# Side-chain substitutions in a nanobody directed at a Bacillota ubiquitin-like domain

The surface that this nanobody covers is largely helical, with leucine and alanine side chains at its centre and a rim of strand and loop residues, several of them acidic. It belongs to a ubiquitin-like domain-containing protein from Bacillota. All structures and outcomes described here are model predictions, and none is an experimental measurement.

Target sequence: MEKSTIIIRFIITKRGFEVDVDVPLDITANELVLALSSAYQLGIDQADIKKCYLQAENPIALLKGNRTLREFGLRNGSAVYYTNEC

Starting nanobody (VHH) sequence: EVQLVESGGRLVRTGGSLRLSCAASGSTSSISFYGWFRQAPGKEREVVALIFVRSGSTWHADFVKGRFTISRDNAKNTVYLQMNSLKPEDTAVYYCAAGSVSESARYWGQGTQVTVSS

A model of the two together, with the target as the first chain:
Amino acid sequence: MEKSTIIIRFIITKRGFEVDVDVPLDITANELVLALSSAYQLGIDQADIKKCYLQAENPIALLKGNRTLREFGLRNGSAVYYTNEC
Amino acid sequence: EVQLVESGGRLVRTGGSLRLSCAASGSTSSISFYGWFRQAPGKEREVVALIFVRSGSTWHADFVKGRFTISRDNAKNTVYLQMNSLKPEDTAVYYCAAGSVSESARYWGQGTQVTVSS
Repeated sequence: MEKSTIIIRFIITKRGFEVDVDVPLDITANELVLALSSAYQLGIDQADIKKCYLQAENPIALLKGNRTLREFGLRNGSAVYYTNEC
Repeated sequence: EVQLVESGGRLVRTGGSLRLSCAASGSTSSISFYGWFRQAPGKEREVVALIFVRSGSTWHADFVKGRFTISRDNAKNTVYLQMNSLKPEDTAVYYCAAGSVSESARYWGQGTQVTVSS
């Protein structure tokens, strides 16, 4: 039976803030960016959503585009950082 | 553009149940996810639950763990929030929301009031 969700560490460095979030593996990176920005009221108002991304650790990756979180290899304990590079 | 219309909010007693509905219309083919948010007086709006259209995956905030369930009826283009074991702390205006990755857009309904009395 394949795992459907993971717990990631979502980090907003500028706020000194970290929260554990249970996220579906079968959503895309772009979907995660929009959902997290909506959930935590983050200002992706600076750029087109297609230009926004999150940075991951474990594994190290730029979370952008239409690949799923599963395809990126995210796992329980992966860190995901909000950046203002949007 | 997408229009979202919530319904079902009302007064219920502590421990009661309620189902909210959100009817989506317009250019809904580009919507990536729907969600429920809530805002109590004097507090910031907070996410309650999300449902991702393509995958069918759902997500629920910890504070509703096991009590609320988001779902979607594809045929009716309607999103639901089943709310069980309601507490006075759940009193808020509940908003339906939708996000479109391809349009870089977010849409909001007008809100429906849920009041939980002791």

Numbering runs sequentially along each chain and follows no antibody scheme. In the starting design, all three complementarity-determining loops meet the target helix that carries Glu31, Leu34 and Ala35: CDR1 through Ser32 and Phe33, CDR2 through Phe52, and CDR3 through Val101 and Arg106. CDR2 also reaches target Asp22, Pro24, Asp26 and Ile27, while the framework meets target Ser38, Ala39 and Gln41. Each round alters the binder and is compared with the template, meaning the best design up to that point.

## Round 1: leucine in place of Gly99

With leucine in place of Gly99 in CDR3, predicted binding is better than that of the template. Glycine only grazes target Leu34, whereas leucine packs against it, and binder Arg106 gives up its own contact there. An aliphatic side chain probably covers this hydrophobic spot more effectively. The substitution is carried forward.

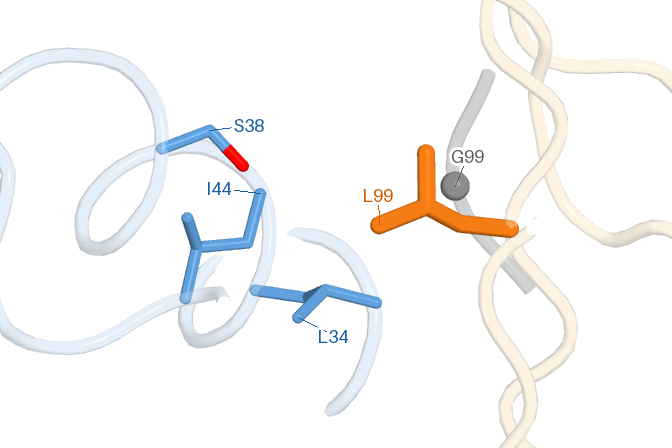
Leucine in place of Gly99 beside target Leu34, Ser38 and Ile44, with the old residue gray, the new side chain orange and target residues blue. Dashes in these pictures mark polar contacts in a single prediction; the text follows the consensus of the predictions, so the two can differ.

## Round 2: leucine in place of Ser57

For leucine in place of Ser57 in CDR2, the model indicates severely impaired binding. Serine rests against target Pro24. Leucine keeps that contact and reaches target Asp26, but binder Ser55 loses Asp26 and binder Phe52 loses target Ala35. The added bulk seems to displace its neighbours, and serine stays.

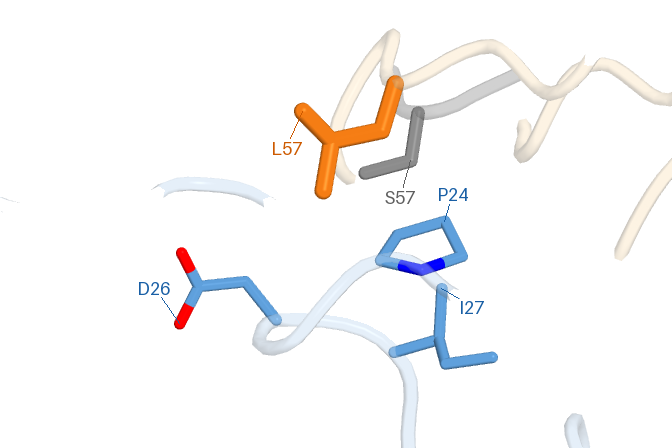
Leucine in place of Ser57, with target Pro24, Asp26 and Ile27.

## Round 3: serine in place of Phe52

Incorporating serine in place of Phe52 in CDR2 is predicted to reduce affinity sharply. The phenyl ring lies against target Ile27, Glu31 and Ala35, bridging a loop and the helix, whereas the variant cannot be placed reliably on the target. A small polar side chain presumably leaves this patch uncovered. The template keeps phenylalanine.

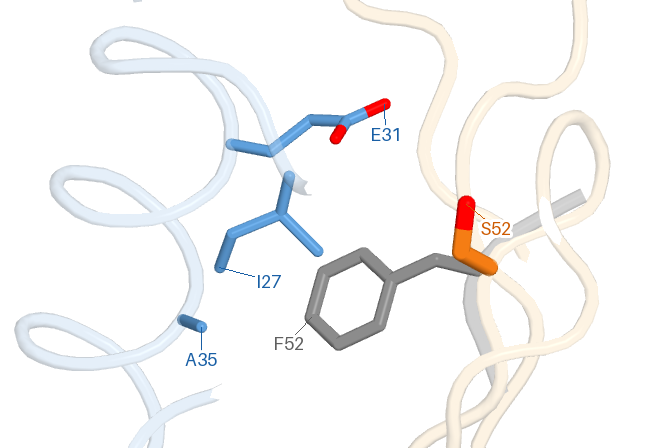
Serine in place of Phe52, superimposed on the template's pose, with target Ile27, Glu31 and Ala35.

## Round 4: lysine in place of Ser32

The expected effect on affinity of lysine in place of Ser32 is strongly detrimental. This CDR1 serine only brushes target Glu31. Although lysine could in principle pair with that carboxylate, no dependable binding geometry emerges. The position may lack room for a long side chain, and serine is retained.

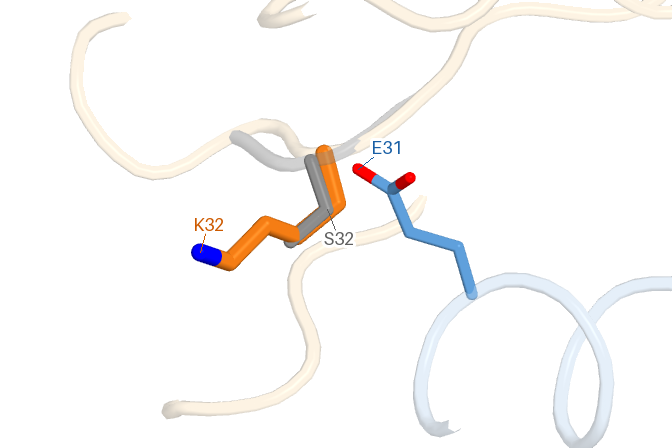
Lysine in place of Ser32, with target Glu31.

## Round 5: histidine in place of Phe33

Histidine in place of Phe33 in CDR1 is computed to be highly unfavorable for binding. Phenylalanine covers target Leu34 and Ala35, and with histidine the binder's position becomes uncertain. Imidazole is aromatic but smaller and much more polar, which suggests that this helical face needs the ring's hydrophobicity. The template is unchanged.

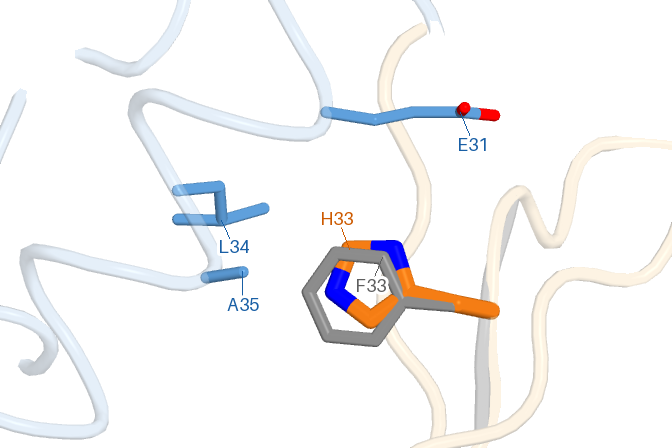
Histidine in place of Phe33, superimposed on the template's pose, with target Glu31, Leu34 and Ala35.

## Round 6: leucine in place of Val101

With leucine in place of Val101 in CDR3, modelled binding is far worse than that of the template. Valine sits against target Asn30 and Leu34, while the variant yields no well-defined complex. Both residues are hydrophobic, so shape is the likelier cause: leucine is longer and branches farther from the backbone. Valine stays.

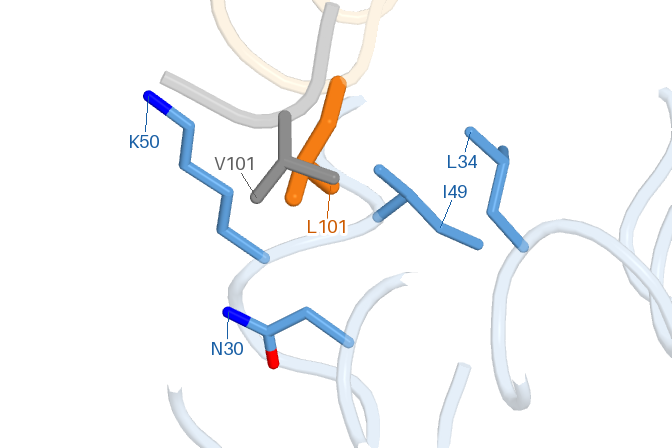
Leucine in place of Val101, with target Asn30, Leu34, Ile49 and Lys50.

## Round 7: leucine in place of Phe52

For leucine in place of Phe52, the model reports greatly impaired binding. The ring's packing against target Ile27, Glu31 and Ala35 gives way to an arrangement too uncertain to interpret. Hydrophobicity alone appears insufficient here, perhaps because a branched aliphatic group cannot reproduce a broad, flat face. The substitution is dropped.

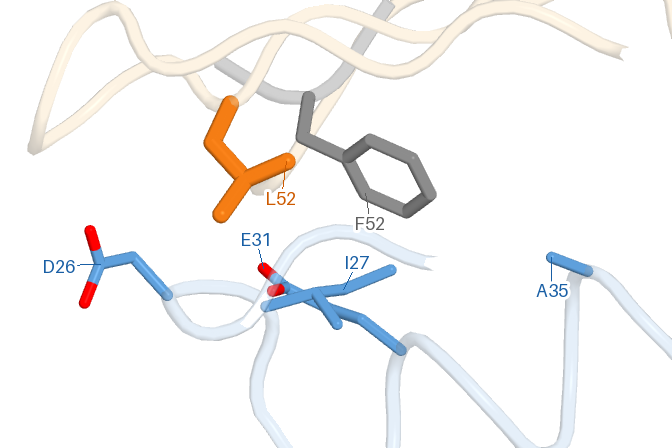
Leucine in place of Phe52, with target Asp26, Ile27, Glu31 and Ala35.

## Round 8: aspartate in place of Glu103

Incorporating aspartate in place of Glu103 in CDR3 is not expected to alter affinity appreciably. Neither residue makes a persistent contact with the target, and the negative charge is conserved, which plausibly explains the tolerance. Binder Arg106 gains a contact with target Asp45 to no evident advantage, so glutamate remains.

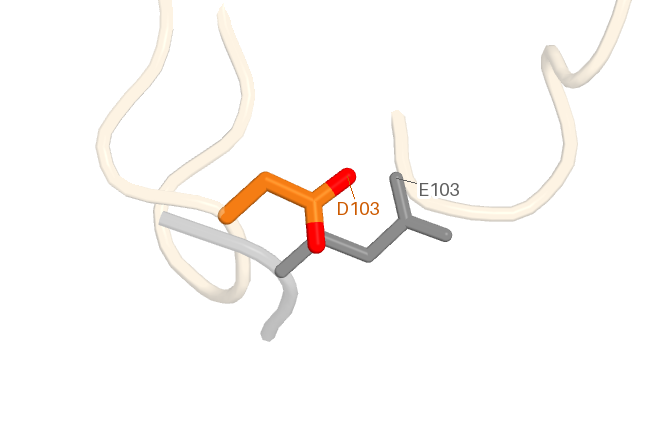
Aspartate in place of Glu103, with no target residue near enough to be drawn.

## Round 9: histidine in place of Ser32

The predicted effect on affinity of histidine in place of Ser32 is severely detrimental. Where serine lightly touches target Glu31, histidine leaves the binder without a reliable placement. Histidine and lysine differ chemically but are both much larger than serine, which points to a limit on size. Serine is kept.

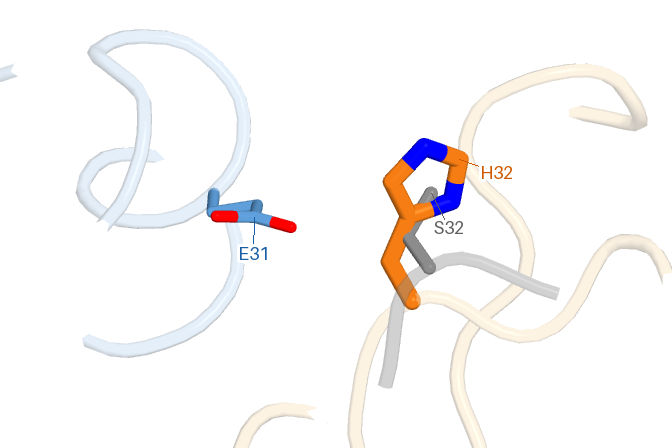
Histidine in place of Ser32, with target Glu31.

## Round 10: leucine in place of Ser55

Leucine in place of Ser55 in CDR2 is modelled as unfavorable for binding. Both side chains lie against target Asp26, so the contacts alone do not explain the difference. A bulky nonpolar group may be a poorer neighbour than a small hydroxyl for a carboxylate that needs hydration. The template stands.

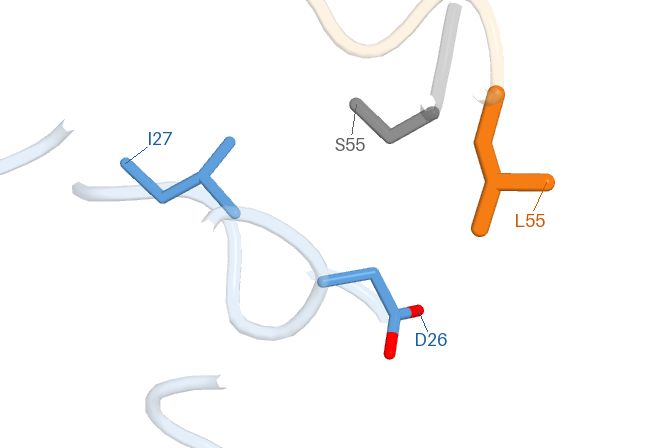
Leucine in place of Ser55, with target Asp26 and Ile27.

## Round 11: asparagine in place of Phe52

With asparagine in place of Phe52, computed binding is much worse than that of the template. No trustworthy interface replaces the one in which the ring meets target Ile27, Glu31 and Ala35. An amide is planar, but like serine and leucine it probably offers too little surface to span these residues. Phenylalanine again stays.

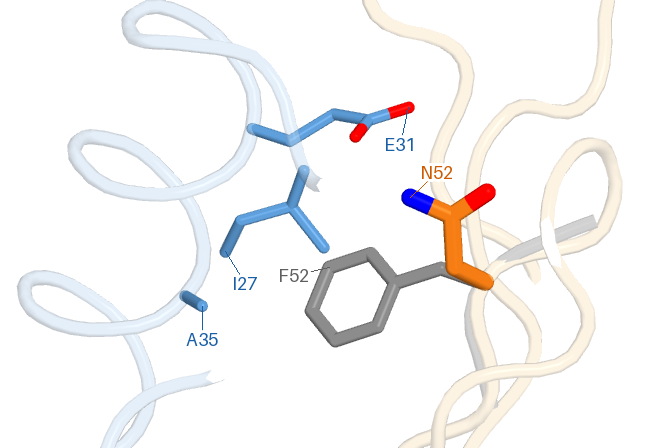
Asparagine in place of Phe52, superimposed on the template's pose, with target Ile27, Glu31 and Ala35.

## Round 12: glutamate in place of Ser102

For glutamate in place of Ser102 in CDR3, the model indicates improved binding. Both residues form a hydrogen bond to target Lys50 through their backbone, so no new contact accounts for the gain. Longer-range attraction between the carboxylate and that lysine is one possible explanation. Glu102 joins Leu99 in the template.

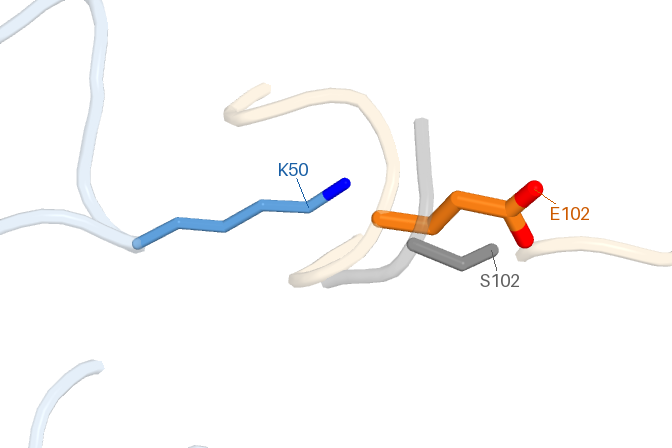
Glutamate in place of Ser102, with target Lys50.

## Round 13: glutamate in place of Ser55

Incorporating glutamate in place of Ser55 is expected to reduce affinity greatly. Serine adjoins target Asp26, and the glutamate variant has no convincing bound orientation. Here the added acid would face another acid, so charge repulsion probably compounds the cost of a larger side chain. The substitution is not kept.

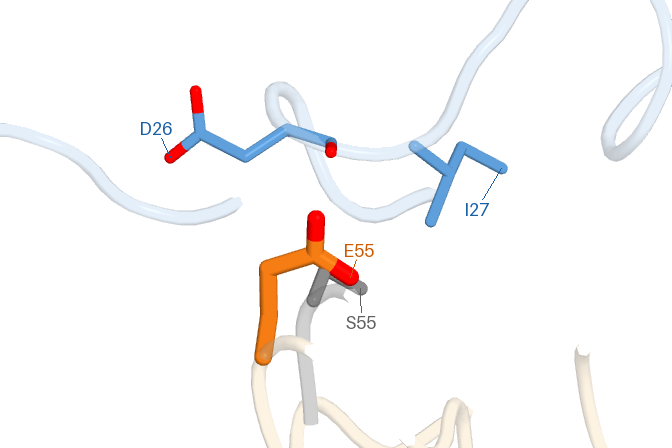
Glutamate in place of Ser55, with target Asp26 and Ile27.

## Round 14: asparagine in place of Ser104

For asparagine in place of Ser104 in CDR3, essentially no effect on affinity is expected. Asparagine preserves serine's packing against target Asp48 and Ile49 and adds hydrogen bonds to the backbone of target Ala47 and Ile49. Binder Glu44 also gains a hydrogen bond to target Gln41, while binder Phe52 loses target Ala35. The new bonds may do little more than replace bonds to water. Serine remains.

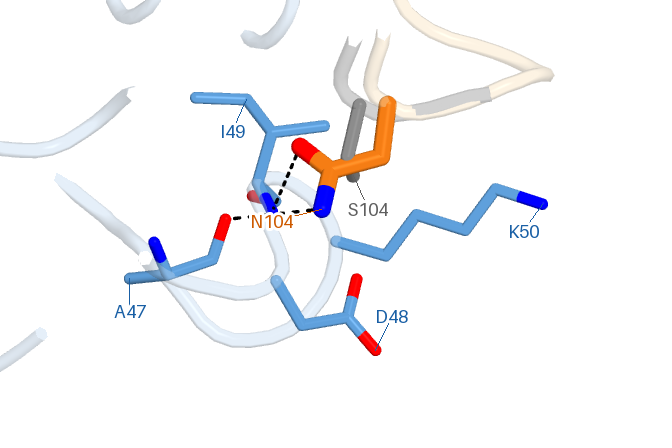
Asparagine in place of Ser104, with target Ala47, Asp48, Ile49 and Lys50.

## Round 15: asparagine in place of Ser55

Asparagine in place of Ser55 is predicted to be unfavorable for binding. Serine's packing against target Asp26 is exchanged for a hydrogen bond to that residue's backbone, to which binder Arg54 now also bonds. Binder Ser32 settles against target Glu31, but binder Phe52 loses target Ala35. Accommodating the larger side chain may cost more than the hydrogen bonds return, and serine is retained.

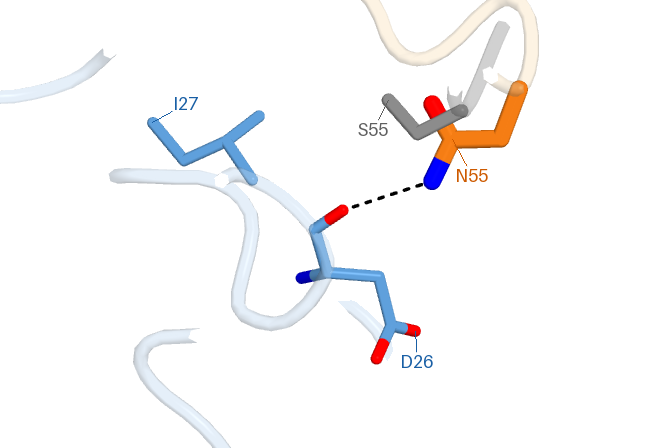
Asparagine in place of Ser55, with target Asp26 and Ile27.

## Round 16: leucine in place of Val101, beside Glu102

With leucine in place of Val101, now next to Glu102, predicted binding is again far worse than that of the template. This time the contacts can be read: leucine keeps target Asn30 and Leu34 and adds Glu31. Binder Leu50 takes over target Ala35 from Phe52, and binder Ser104 loses target Ile49. These shifts suggest that the longer side chain crowds the helix. Valine is kept.

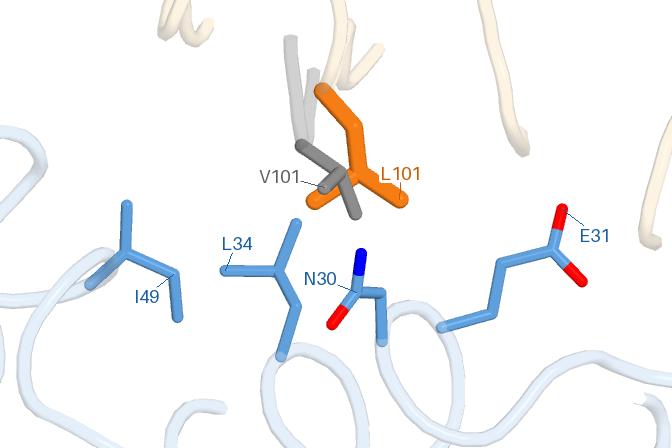
Leucine in place of Val101, with target Asn30, Glu31, Leu34 and Ile49.

## Round 17: arginine in place of Gly56 and glutamine in place of Arg106

For arginine in place of Gly56 in CDR2 together with glutamine in place of Arg106 in CDR3, the model reports improved binding. Position 56 has no lasting target contact before or after. Arg106 packs against target Ile44 and hydrogen-bonds to its backbone, whereas glutamine only skims target Asp45, and binder Ser104 loses target Ile49.

These contacts do not explain the gain. Arg56 might complement the target's acidic rim from a distance, but neither substitution is tested alone, so neither can be given the credit. Both are carried forward.

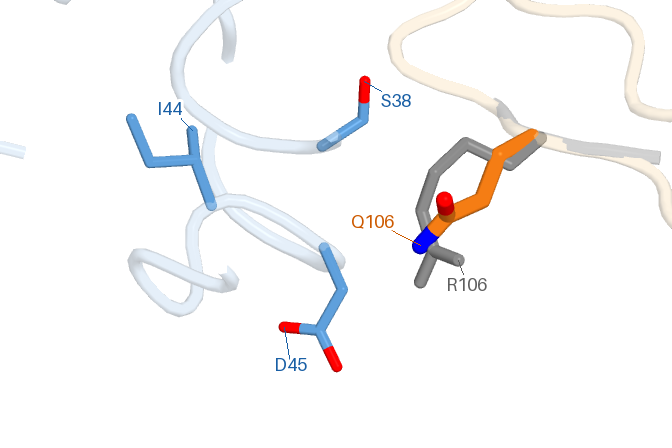
Glutamine in place of Arg106, with target Ser38, Ile44 and Asp45.

## The design with Arg56, Leu99, Glu102 and Gln106

The best design of the series combines these four substitutions, and its predicted binding is far better than that of the starting nanobody.

Final sequence: EVQLVESGGRLVRTGGSLRLSCAASGSTSSISFYGWFRQAPGKEREVVALIFVRSRSTWHADFVKGRFTISRDNAKNTVYLQMNSLKPEDTAVYYCAALSVEESAQYWGQGTQVTVSS

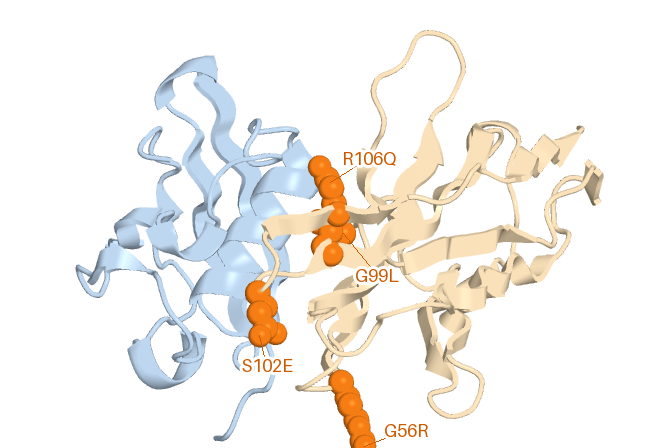
The whole final complex, with the target pale blue, the binder pale orange and the side chains that differ from the start as orange spheres.

In this confidently modelled interface, the predictions favor closely fitted hydrophobic cover for the target helix. Binder Phe33 lies over target Leu34 and Ala35, and binder Phe52 spans target Ile27, Glu31 and Ala35. Both positions appear to need a large nonpolar ring. In CDR3, leucine at position 99 adds packing against target Leu34, while compact valine suits position 101, beside target Asn30, Glu31 and Leu34.

Around this core, binder Phe37 and Val47 rest on target Ser38 and Ala39 respectively, and the backbone of binder Arg45 hydrogen-bonds to target Gln41. Binder Trp59 meets target Val21 and bonds to the backbone of Asp22. These positions are not varied, so their preferences remain untested. At the rim, the predictions favor small serines at binder positions 32, 55 and 57, and glutamate at 102 near target Lys50.

They disfavor smaller or more polar replacements for the two loop phenylalanines, extra bulk at those serines or at Val101, and an acid facing target Asp26. Additional hydrogen bonds at the rim are not enough in themselves to improve predicted binding.